# Editing a minibinder against a bacterial four helix bundle protein

The target is a four helix bundle protein from bacteria.

Target sequence: MEFVLDLYDITKTFPAEEKFVLIPQMRRSVISIPSNIAEGAGRKTKKEFANFLHVAQGSLSELDTQLQIALQLKYVDTDLCNKLNTTMERIDKILTGLIRNQRKDEQ

Starting binder sequence: SDLRAILELLERLIEYGELLELFQEFIDSENPSRELGRRLYRKFREFLEDWYRAYRELYRDDPEERREGRERYRSFSRNIDRQYREFRRRQ

This is the structural model for those sequences.
Amino acid sequence: MEFVLDLYDITKTFPAEEKFVLIPQMRRSVISIPSNIAEGAGRKTKKEFANFLHVAQGSLSELDTQLQIALQLKYVDTDLCNKLNTTMERIDKILTGLIRNQRKDEQ
Amino acid sequence: SDLRAILELLERLIEYGELLELFQEFIDSENPSRELGRRLYRKFREFLEDWYRAYRELYRDDPEERREGRERYRSFSRNIDRQYREFRRRQ
């Protein structure tokens, strides 16, 4: 945490253009979640379905990390972050359950 | 404003929590009812349309991403319509 705080202080001297790197990454992550759920639902095998759900879960994890960075850099407030985290946790639990069911049936 | 667009997309995902629950119920059912299949299809269609609208707004200044999004939309649309027709035929 101390190293992160020191790095944060250094980055305060940089222009606001730092948002242009993080925000495009968050856009790709947030779009990828529903895209992979939909793509998986269109597949014929349980293995293909589980693979797409796993990719969707990976995108959700990326977004969570990017959101925590945005929070630490003060790009978002705590109330908004908490609301989004609650929804992301709900989606993650559903994805985990679906993945387990598909891989359990496919041996 | 760009952050606002991302938050709007995430807020739409909150509203589609019912979609994921319906999808779970459909997959877990040995013989899903005609009504369950219809509700799931309608929620997927709503989700797809909202997703495509958001996608086009986020990438309105990126022709390559817009082309890819259009192709993905068409593929997803065909897949869910085909699966719903097959489901109805088995009823």

Every structure and outcome here reflects how a prediction model sees the interface, and none is a laboratory measurement.

## F23M

What happens when flexible methionine replaces the aromatic F23 in binder helix 1? F23M is predicted to be tolerated, with no clear change. The model cannot place either version on the target with confidence, so there are no contacts to compare. The starting design remains the parent sequence, the best design so far and the basis for the next step.

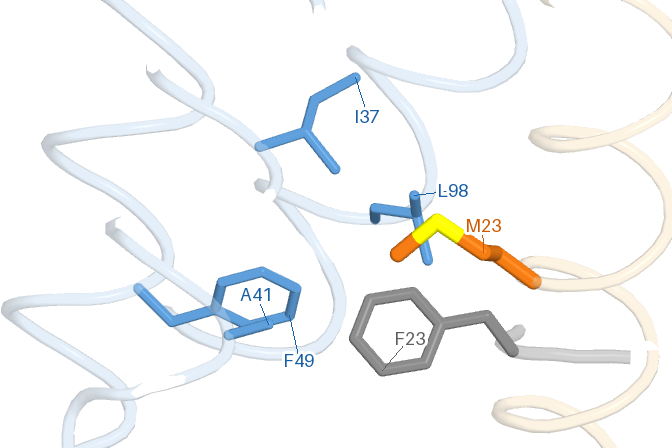
F23M is shown with the old side chain in gray, the new one in orange and target I37, A41, F49 and L98 in blue. The close-ups each come from a single predicted structure, whose polar contacts are dashed; the text follows the consensus of the predictions, so the two can differ.

## I14E, W51I and L58Q

How does the binder fare with I14E in helix 1 and W51I and L58Q in helix 2? It is less likely to bind, by the model, and the edits are dropped. Two nonpolar side chains turn polar and a large ring disappears, but without a reliable pose before or after, contacts cannot explain the loss.

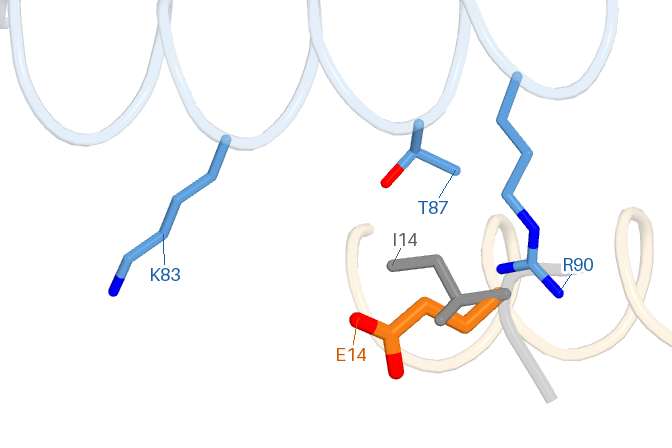
I14E is shown near target K83, T87 and R90.

## D2G and G17E

What if helix 1 loses one acid through D2G and acquires another through G17E? The result is a predicted gain, and both edits enter the parent sequence.

A confident pose now emerges, with binder G2 grazing target R27 and binder E17 resting against target I94. Glutamate favors a helix more than glycine does and offers a carbon stem for packing, while removing D2 changes the charge at the helix tip. Either edit could be responsible.

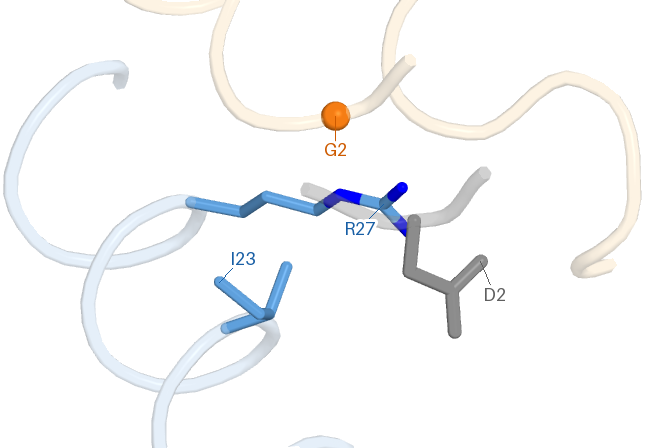
D2G is shown beside target I23 and R27.

## I6Y, L20F and F44I

What comes of adding rings to helix 1 with I6Y and L20F while removing one from helix 2 with F44I? The modelled interaction gets much weaker, so the parent sequence stands.

Beforehand, binder I6 meets target M26 and V30, binder L20 meets target L98, and binder F44 covers target A38 and A41. Afterwards there is no dependable pose. The new rings may crowd their sites, or isoleucine may cover the small alanines poorly.

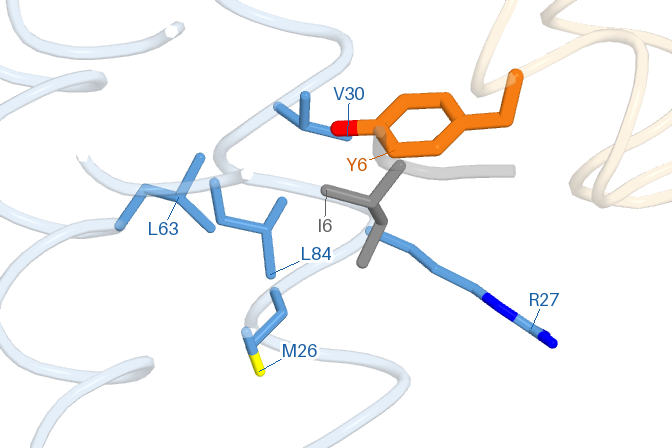
I6Y is laid onto the earlier pose among target M26, R27, V30, L63 and L84.

## L3F, F23N and D28I

How do L3F, F23N and D28I, all in helix 1, affect the design? Together they are predicted to be advantageous, and they are carried forward.

Binder F3 keeps leucine's contacts with target I23, M26 and L80 and also reaches target A70, Y75, V76 and L84, suggesting a better-filled hydrophobic pocket. Binder N23 retains target F49 but gives up target G40 and A41. Binder I28 packs against target K46, replacing aspartate's salt bridge to that lysine and removing a negative charge near target D105.

Nearby, binder L20 picks up target I37 and F49, and binder Q24 hydrogen bonds to the backbone of target L98. No single edit can take the credit.

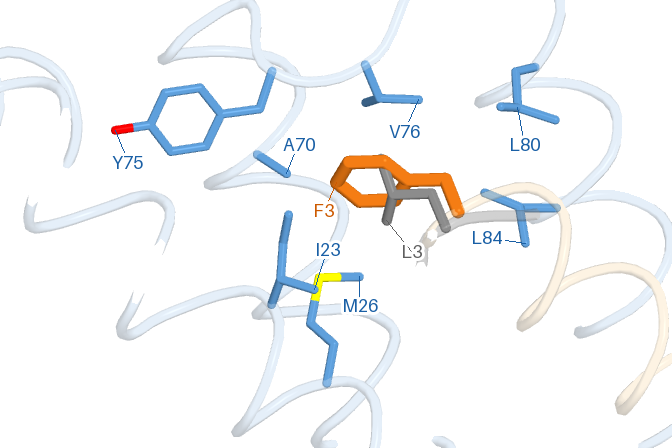
L3F is shown among target I23, M26, A70, Y75, V76, L80 and L84.

## R4Y, L7E and L10H

What follows from R4Y, L7E and L10H, early in helix 1? A large predicted loss follows, and none is kept.

Binder R4 sits near the like-charged target K83, and binder L7 lies against target K83 and L84; neither replacement holds a steady contact. Binder L10 nestles among target V30, L63, M88 and I91, whereas H10 only brushes target K83, T87 and R90. The pose shifts, and binder F3 loses target I23, M26 and A70. Polar groups at positions 7 and 10 probably suit this greasy surface poorly.

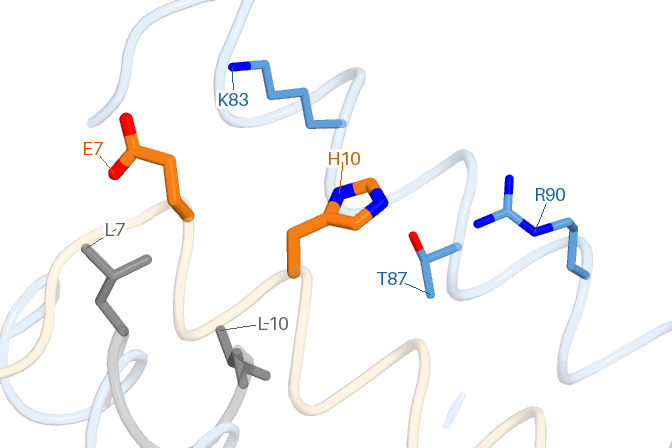
L10H and L7E are shown near target K83, T87 and R90, with the old binder laid onto the new pose.

## L7R, L13A and I28G

Where do L7R, L13A and I28G in helix 1 leave the design? The modelled interaction gets weaker, and the parent sequence is unchanged.

All three sites lose packing. Binder R7 leaves target K83 and scarcely reaches target L84, binder A13 keeps target I91 but loses target I33 and P34, and binder G28 only skims target K46. New contacts elsewhere, including a salt bridge from binder R72 to target E39, apparently fail to compensate.

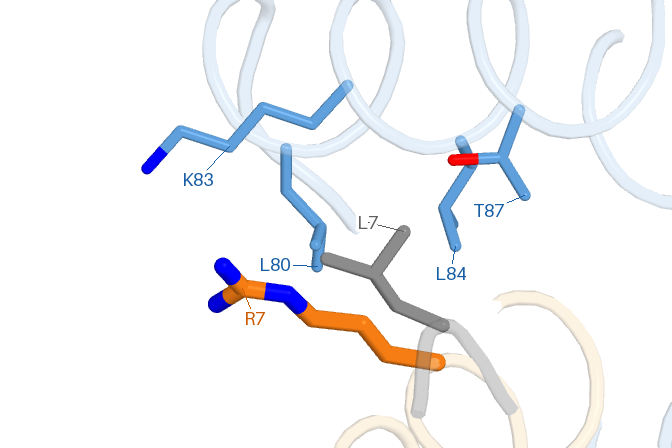
L7R is shown beside target L80, K83, L84 and T87.

## W51I

What does W51I in helix 2 do alone? It makes the design more likely to bind, by the model, and joins the parent sequence.

Isoleucine preserves tryptophan's packing against target P34 and gives up its hydrogen bond to target S35. Meanwhile, binder Q24 gains packing with target F49 and L98, and the backbone of binder L58 hydrogen bonds to target R27. The smaller side chain may let the helices settle more snugly. The earlier loss with I14E and L58Q shows why a combination says little about each member.

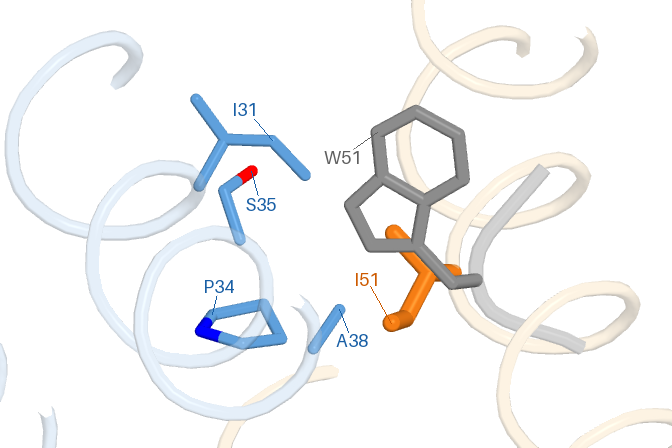
W51I is shown near target I31, P34, S35 and A38.

## F3R, E17A and Y55H

How does the model respond to F3R and E17A in helix 1 with Y55H in helix 2? It predicts them to be very damaging, and they are discarded.

In the parent sequence, binder F3 fills its pocket, binder E17 meets target I94, and binder Y55 meets target I31. The variant cannot be placed reliably. Putting charged arginine in a hydrophobic pocket is a plausible cause, though the other edits may contribute.

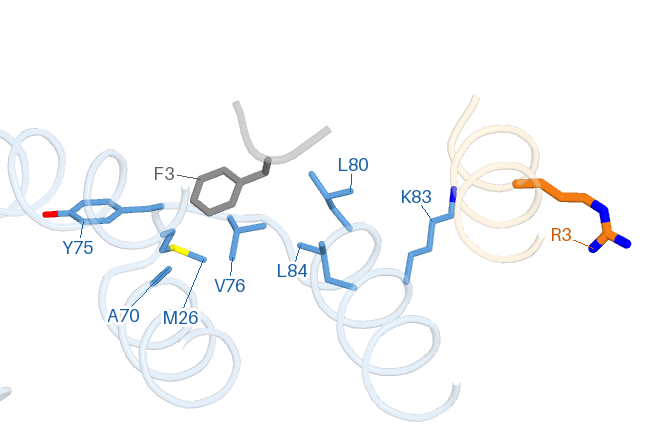
F3R is laid onto the earlier pose among target M26, A70, Y75, V76, L80 and L84.

## I6F and Y55H

What if Y55H is paired with I6F in helix 1? The design is far less likely to bind, by the model, and is set aside.

The pose that puts binder I6 on target M26 and V30, and binder Y55 on target I31, is no longer confidently predicted. Phenylalanine may be too bulky at position 6, as tyrosine may be, or the more polar histidine may be a poor partner for target I31.

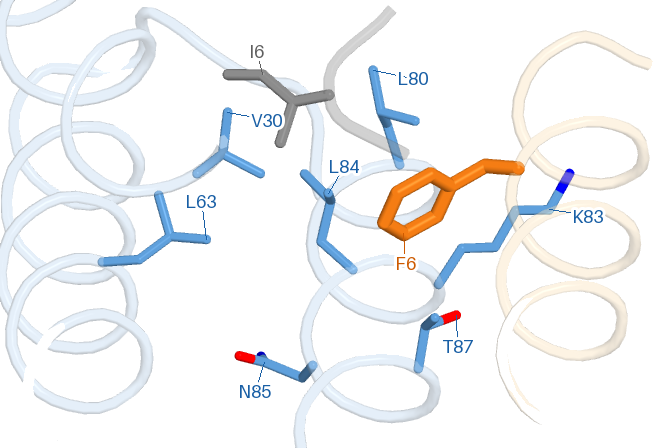
I6F is laid onto the earlier pose near target V30, L63, L80 and L84.

## E17A, L58Q and S75R

What is the effect of one edit per helix, E17A, L58Q and S75R? The predicted loss is large, so the parent sequence stays.

Binder S75 has no lasting target contact to lose, but binder E17 leans on target I94 and binder L58 on target I31. That makes E17A and L58Q the likelier causes, although the variant yields no trustworthy pose to inspect.

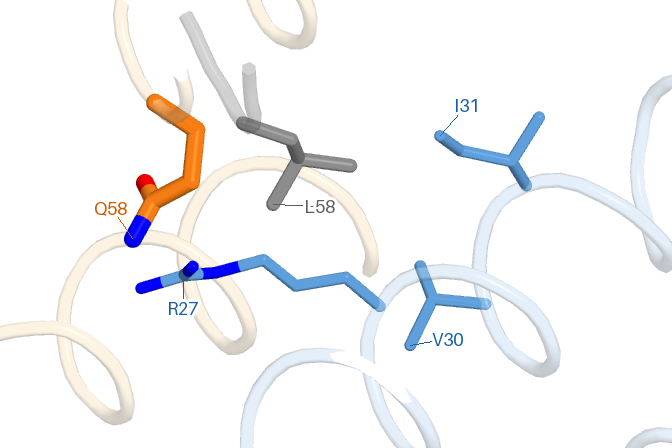
L58Q is shown beside target R27, V30 and I31.

## I6F, I51W and F76W

What happens when each helix receives a larger side chain, through I6F, I51W and F76W? The modelled interaction becomes much weaker, and the edits are dropped.

Binder F6 keeps target V30 but loses target M26. Binder W51 adds target I31 and recovers the hydrogen bond to target S35, while binder W76 adds target S35 and a hydrogen bond to target E39. However, binder F3 loses target A70, Y75 and L80. The added bulk may lever F3 partly out of its pocket, costing more than the hydrogen bonds return.

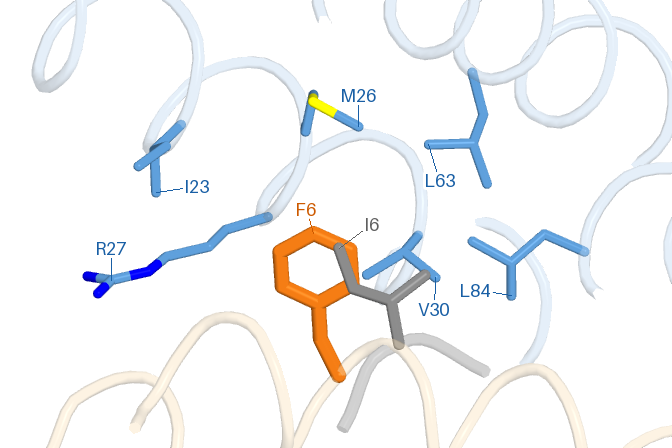
I6F is shown among target I23, M26, R27, V30, L63 and L84.

## I14E

How does I14E in helix 1 fare by itself? It is predicted to be highly damaging and is not kept.

Binder I14 lies against target T87, R90 and I91, and with glutamate the pose becomes uncertain. A neighboring arginine might seem to invite an acid, but this single edit suggests that the site needs nonpolar packing more than an opposite charge.

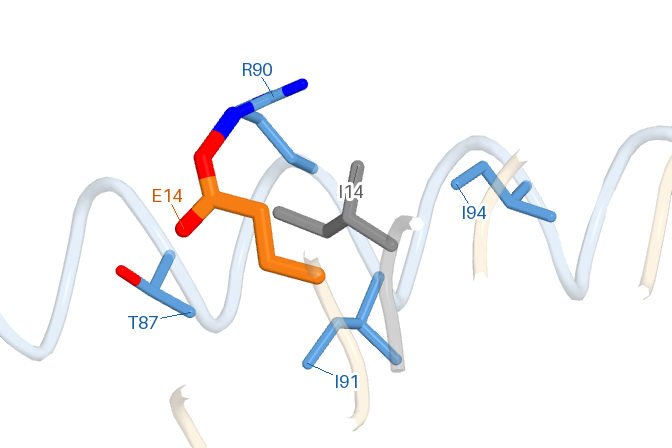
I14E is shown near target T87, R90, I91 and I94.

## L58E

What does an acid do at the end of helix 2, in L58E? It brings a large predicted loss, and leucine stays.

Binder L58 rests on target I31 and hydrogen bonds to target R27 through its backbone, a bond that needs no charged side chain. With E58, the model finds no convincing placement. Losing the hydrophobic partner for target I31 probably outweighs any attraction to the arginine.

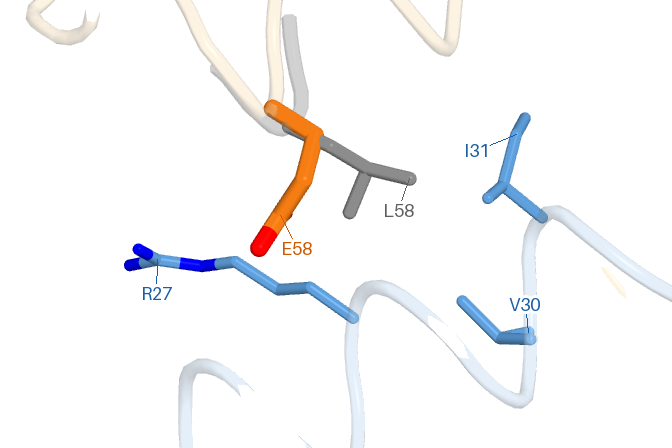
L58E is laid onto the earlier pose beside target R27, V30 and I31.

## F3I, L58M and E65M

What comes of three nonpolar replacements, F3I, L58M and E65M, one in each helix? By the model, binding is much less likely, and the parent sequence holds.

Binder I3 keeps target I23, Y75, V76 and L80 but misses target M26, A70 and L84. Binder M58 lies along target R27, V30 and I31 without the backbone hydrogen bond, and binder position 65 has no stable contact either way. An underfilled pocket at position 3 may explain much of the loss, though this step does not isolate it.

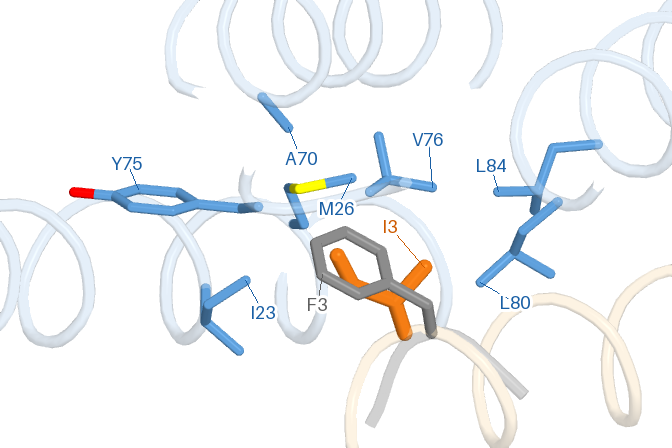
F3I is shown among target I23, M26, A70, Y75, V76, L80 and L84.

## E17A and L58Q

How do E17A and L58Q behave without S75R? The pair is predicted to be severely damaging and is discarded.

The pose is again uncertain, so S75R is not needed for the loss. Alanine shortens the side chain that meets target I94, and glutamine puts a polar group where leucine meets target I31. The latter echoes L58E, but E17A may share the blame.

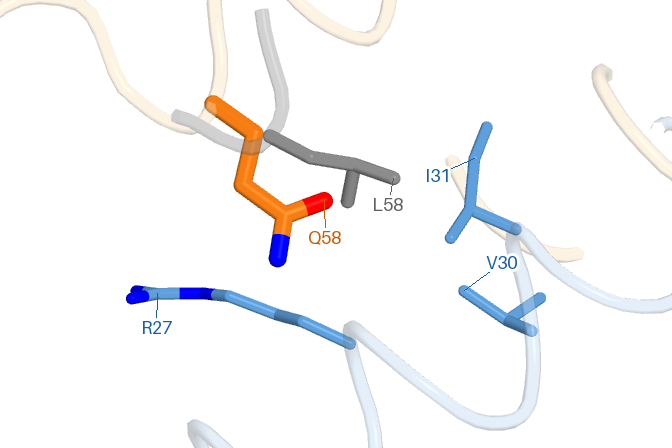
L58Q is laid onto the earlier pose near target R27, V30 and I31.

## E17A, Y59E and F76L

What if E17A comes with Y59E in a loop and F76L in helix 3? The modelled interaction weakens sharply, and none is carried forward.

Binder A17 still meets target I94, binder E59 still meets target R27, and binder L76 keeps target A38 while trading target E39 for S35. Elsewhere, binder L20, Q24 and L58 lose their packing with target F49, L98 and I31, respectively. The interface may loosen broadly, but the contacts point to no single edit.

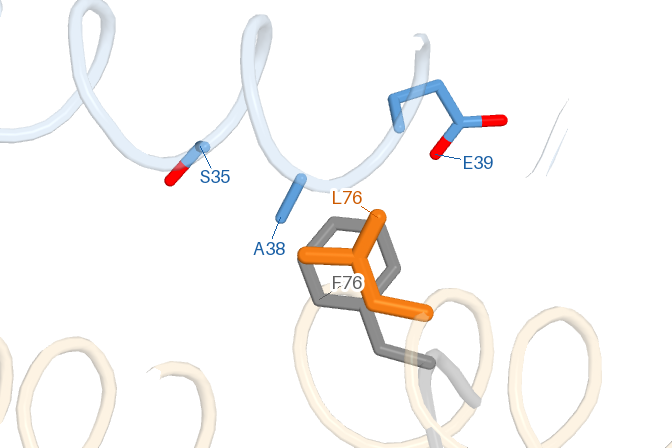
F76L is shown beside target S35, A38 and E39.

## L20I, I28V and Y55L

What do L20I and I28V in helix 1 do alongside Y55L in helix 2? They produce a large predicted loss, leaving the parent sequence in place.

Each keeps its partners: target I37, F49 and L98 for binder I20, target K46 for binder V28, and target I31 for binder L55. The contacts do not explain this result. One possibility is that side chains branching close to the backbone, like I20 and V28, support the helix less well than those they replace.

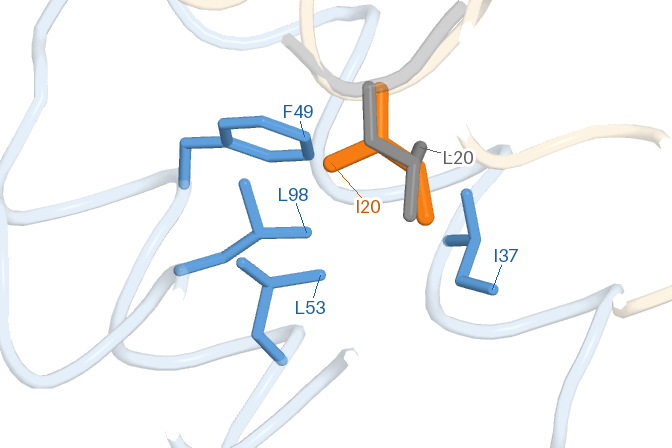
L20I is shown among target I37, F49, L53 and L98.

## E8N, R42E and Q83R

How do the polar edits E8N, R42E and Q83R, in helices 1, 2 and 3, play out? The modelled interaction gets stronger, and all three are kept.

Binder positions 8 and 42 have no consistent target contact before or after. Binder Q83 touches target G42 and hydrogen bonds to its backbone, whereas R83 bonds to the backbone of target A41. Arginine may suit the exposed carbonyls at the end of that target helix, while the other edits could act through charge balance or folding. Their shares cannot be separated.

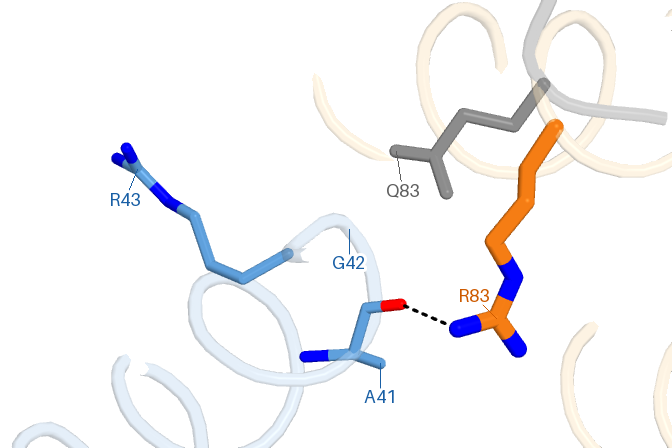
Q83R is shown near target A41, G42 and R43.

## The resulting design

The best design overall carries D2G, L3F, E8N, G17E, F23N, D28I, R42E, W51I and Q83R. By the model, it is far more likely to bind than the starting design, and its interface is confidently predicted.

Final binder sequence: SGFRAILNLLERLIEYEELLELNQEFIISENPSRELGRRLYEKFREFLEDIYRAYRELYRDDPEERREGRERYRSFSRNIDRRYREFRRRQ

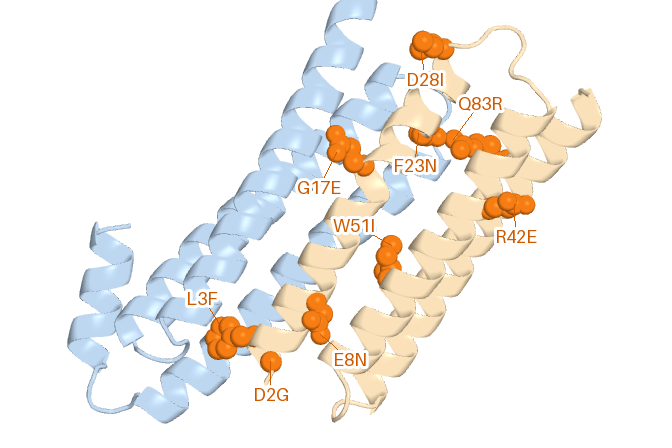
The whole final complex shows the target in pale blue and the binder in pale orange, with side chains that differ from the start as orange spheres.

## What this target wants from a binder

The predictions favor a long hydrophobic stripe on binder helix 1. It begins with an aromatic F3 in the pocket formed by target I23, M26, A70, Y75, V76 and L80, and continues through the binder's aliphatic I6, L7, L10, L13, I14 and L20. Binder E17 lends its stem to target I94, binder Q24 hydrogen bonds to target N101 and the backbone of target L98, and binder I27 and I28 lie against target K46.

On helix 2, they favor compact I51 over tryptophan against target P34, with binder Y55 and L58 covering target I31. On helix 3, the favored design sets F76 against target S35 and A38, while binder R83 bonds to the backbone of target A41 and binder E86 forms a salt bridge with target K44.

The clearest things to avoid are acids at binder positions 14 and 58, even though target arginines lie close by. Evidence from combined edits also argues against rings at position 6, a smaller or charged residue at 3, polar residues at 7 and 10, alanine at 17, and replacing L20 or Y55. Overall, the predictions favor well-fitted nonpolar packing over extra bulk or extra hydrogen bonds.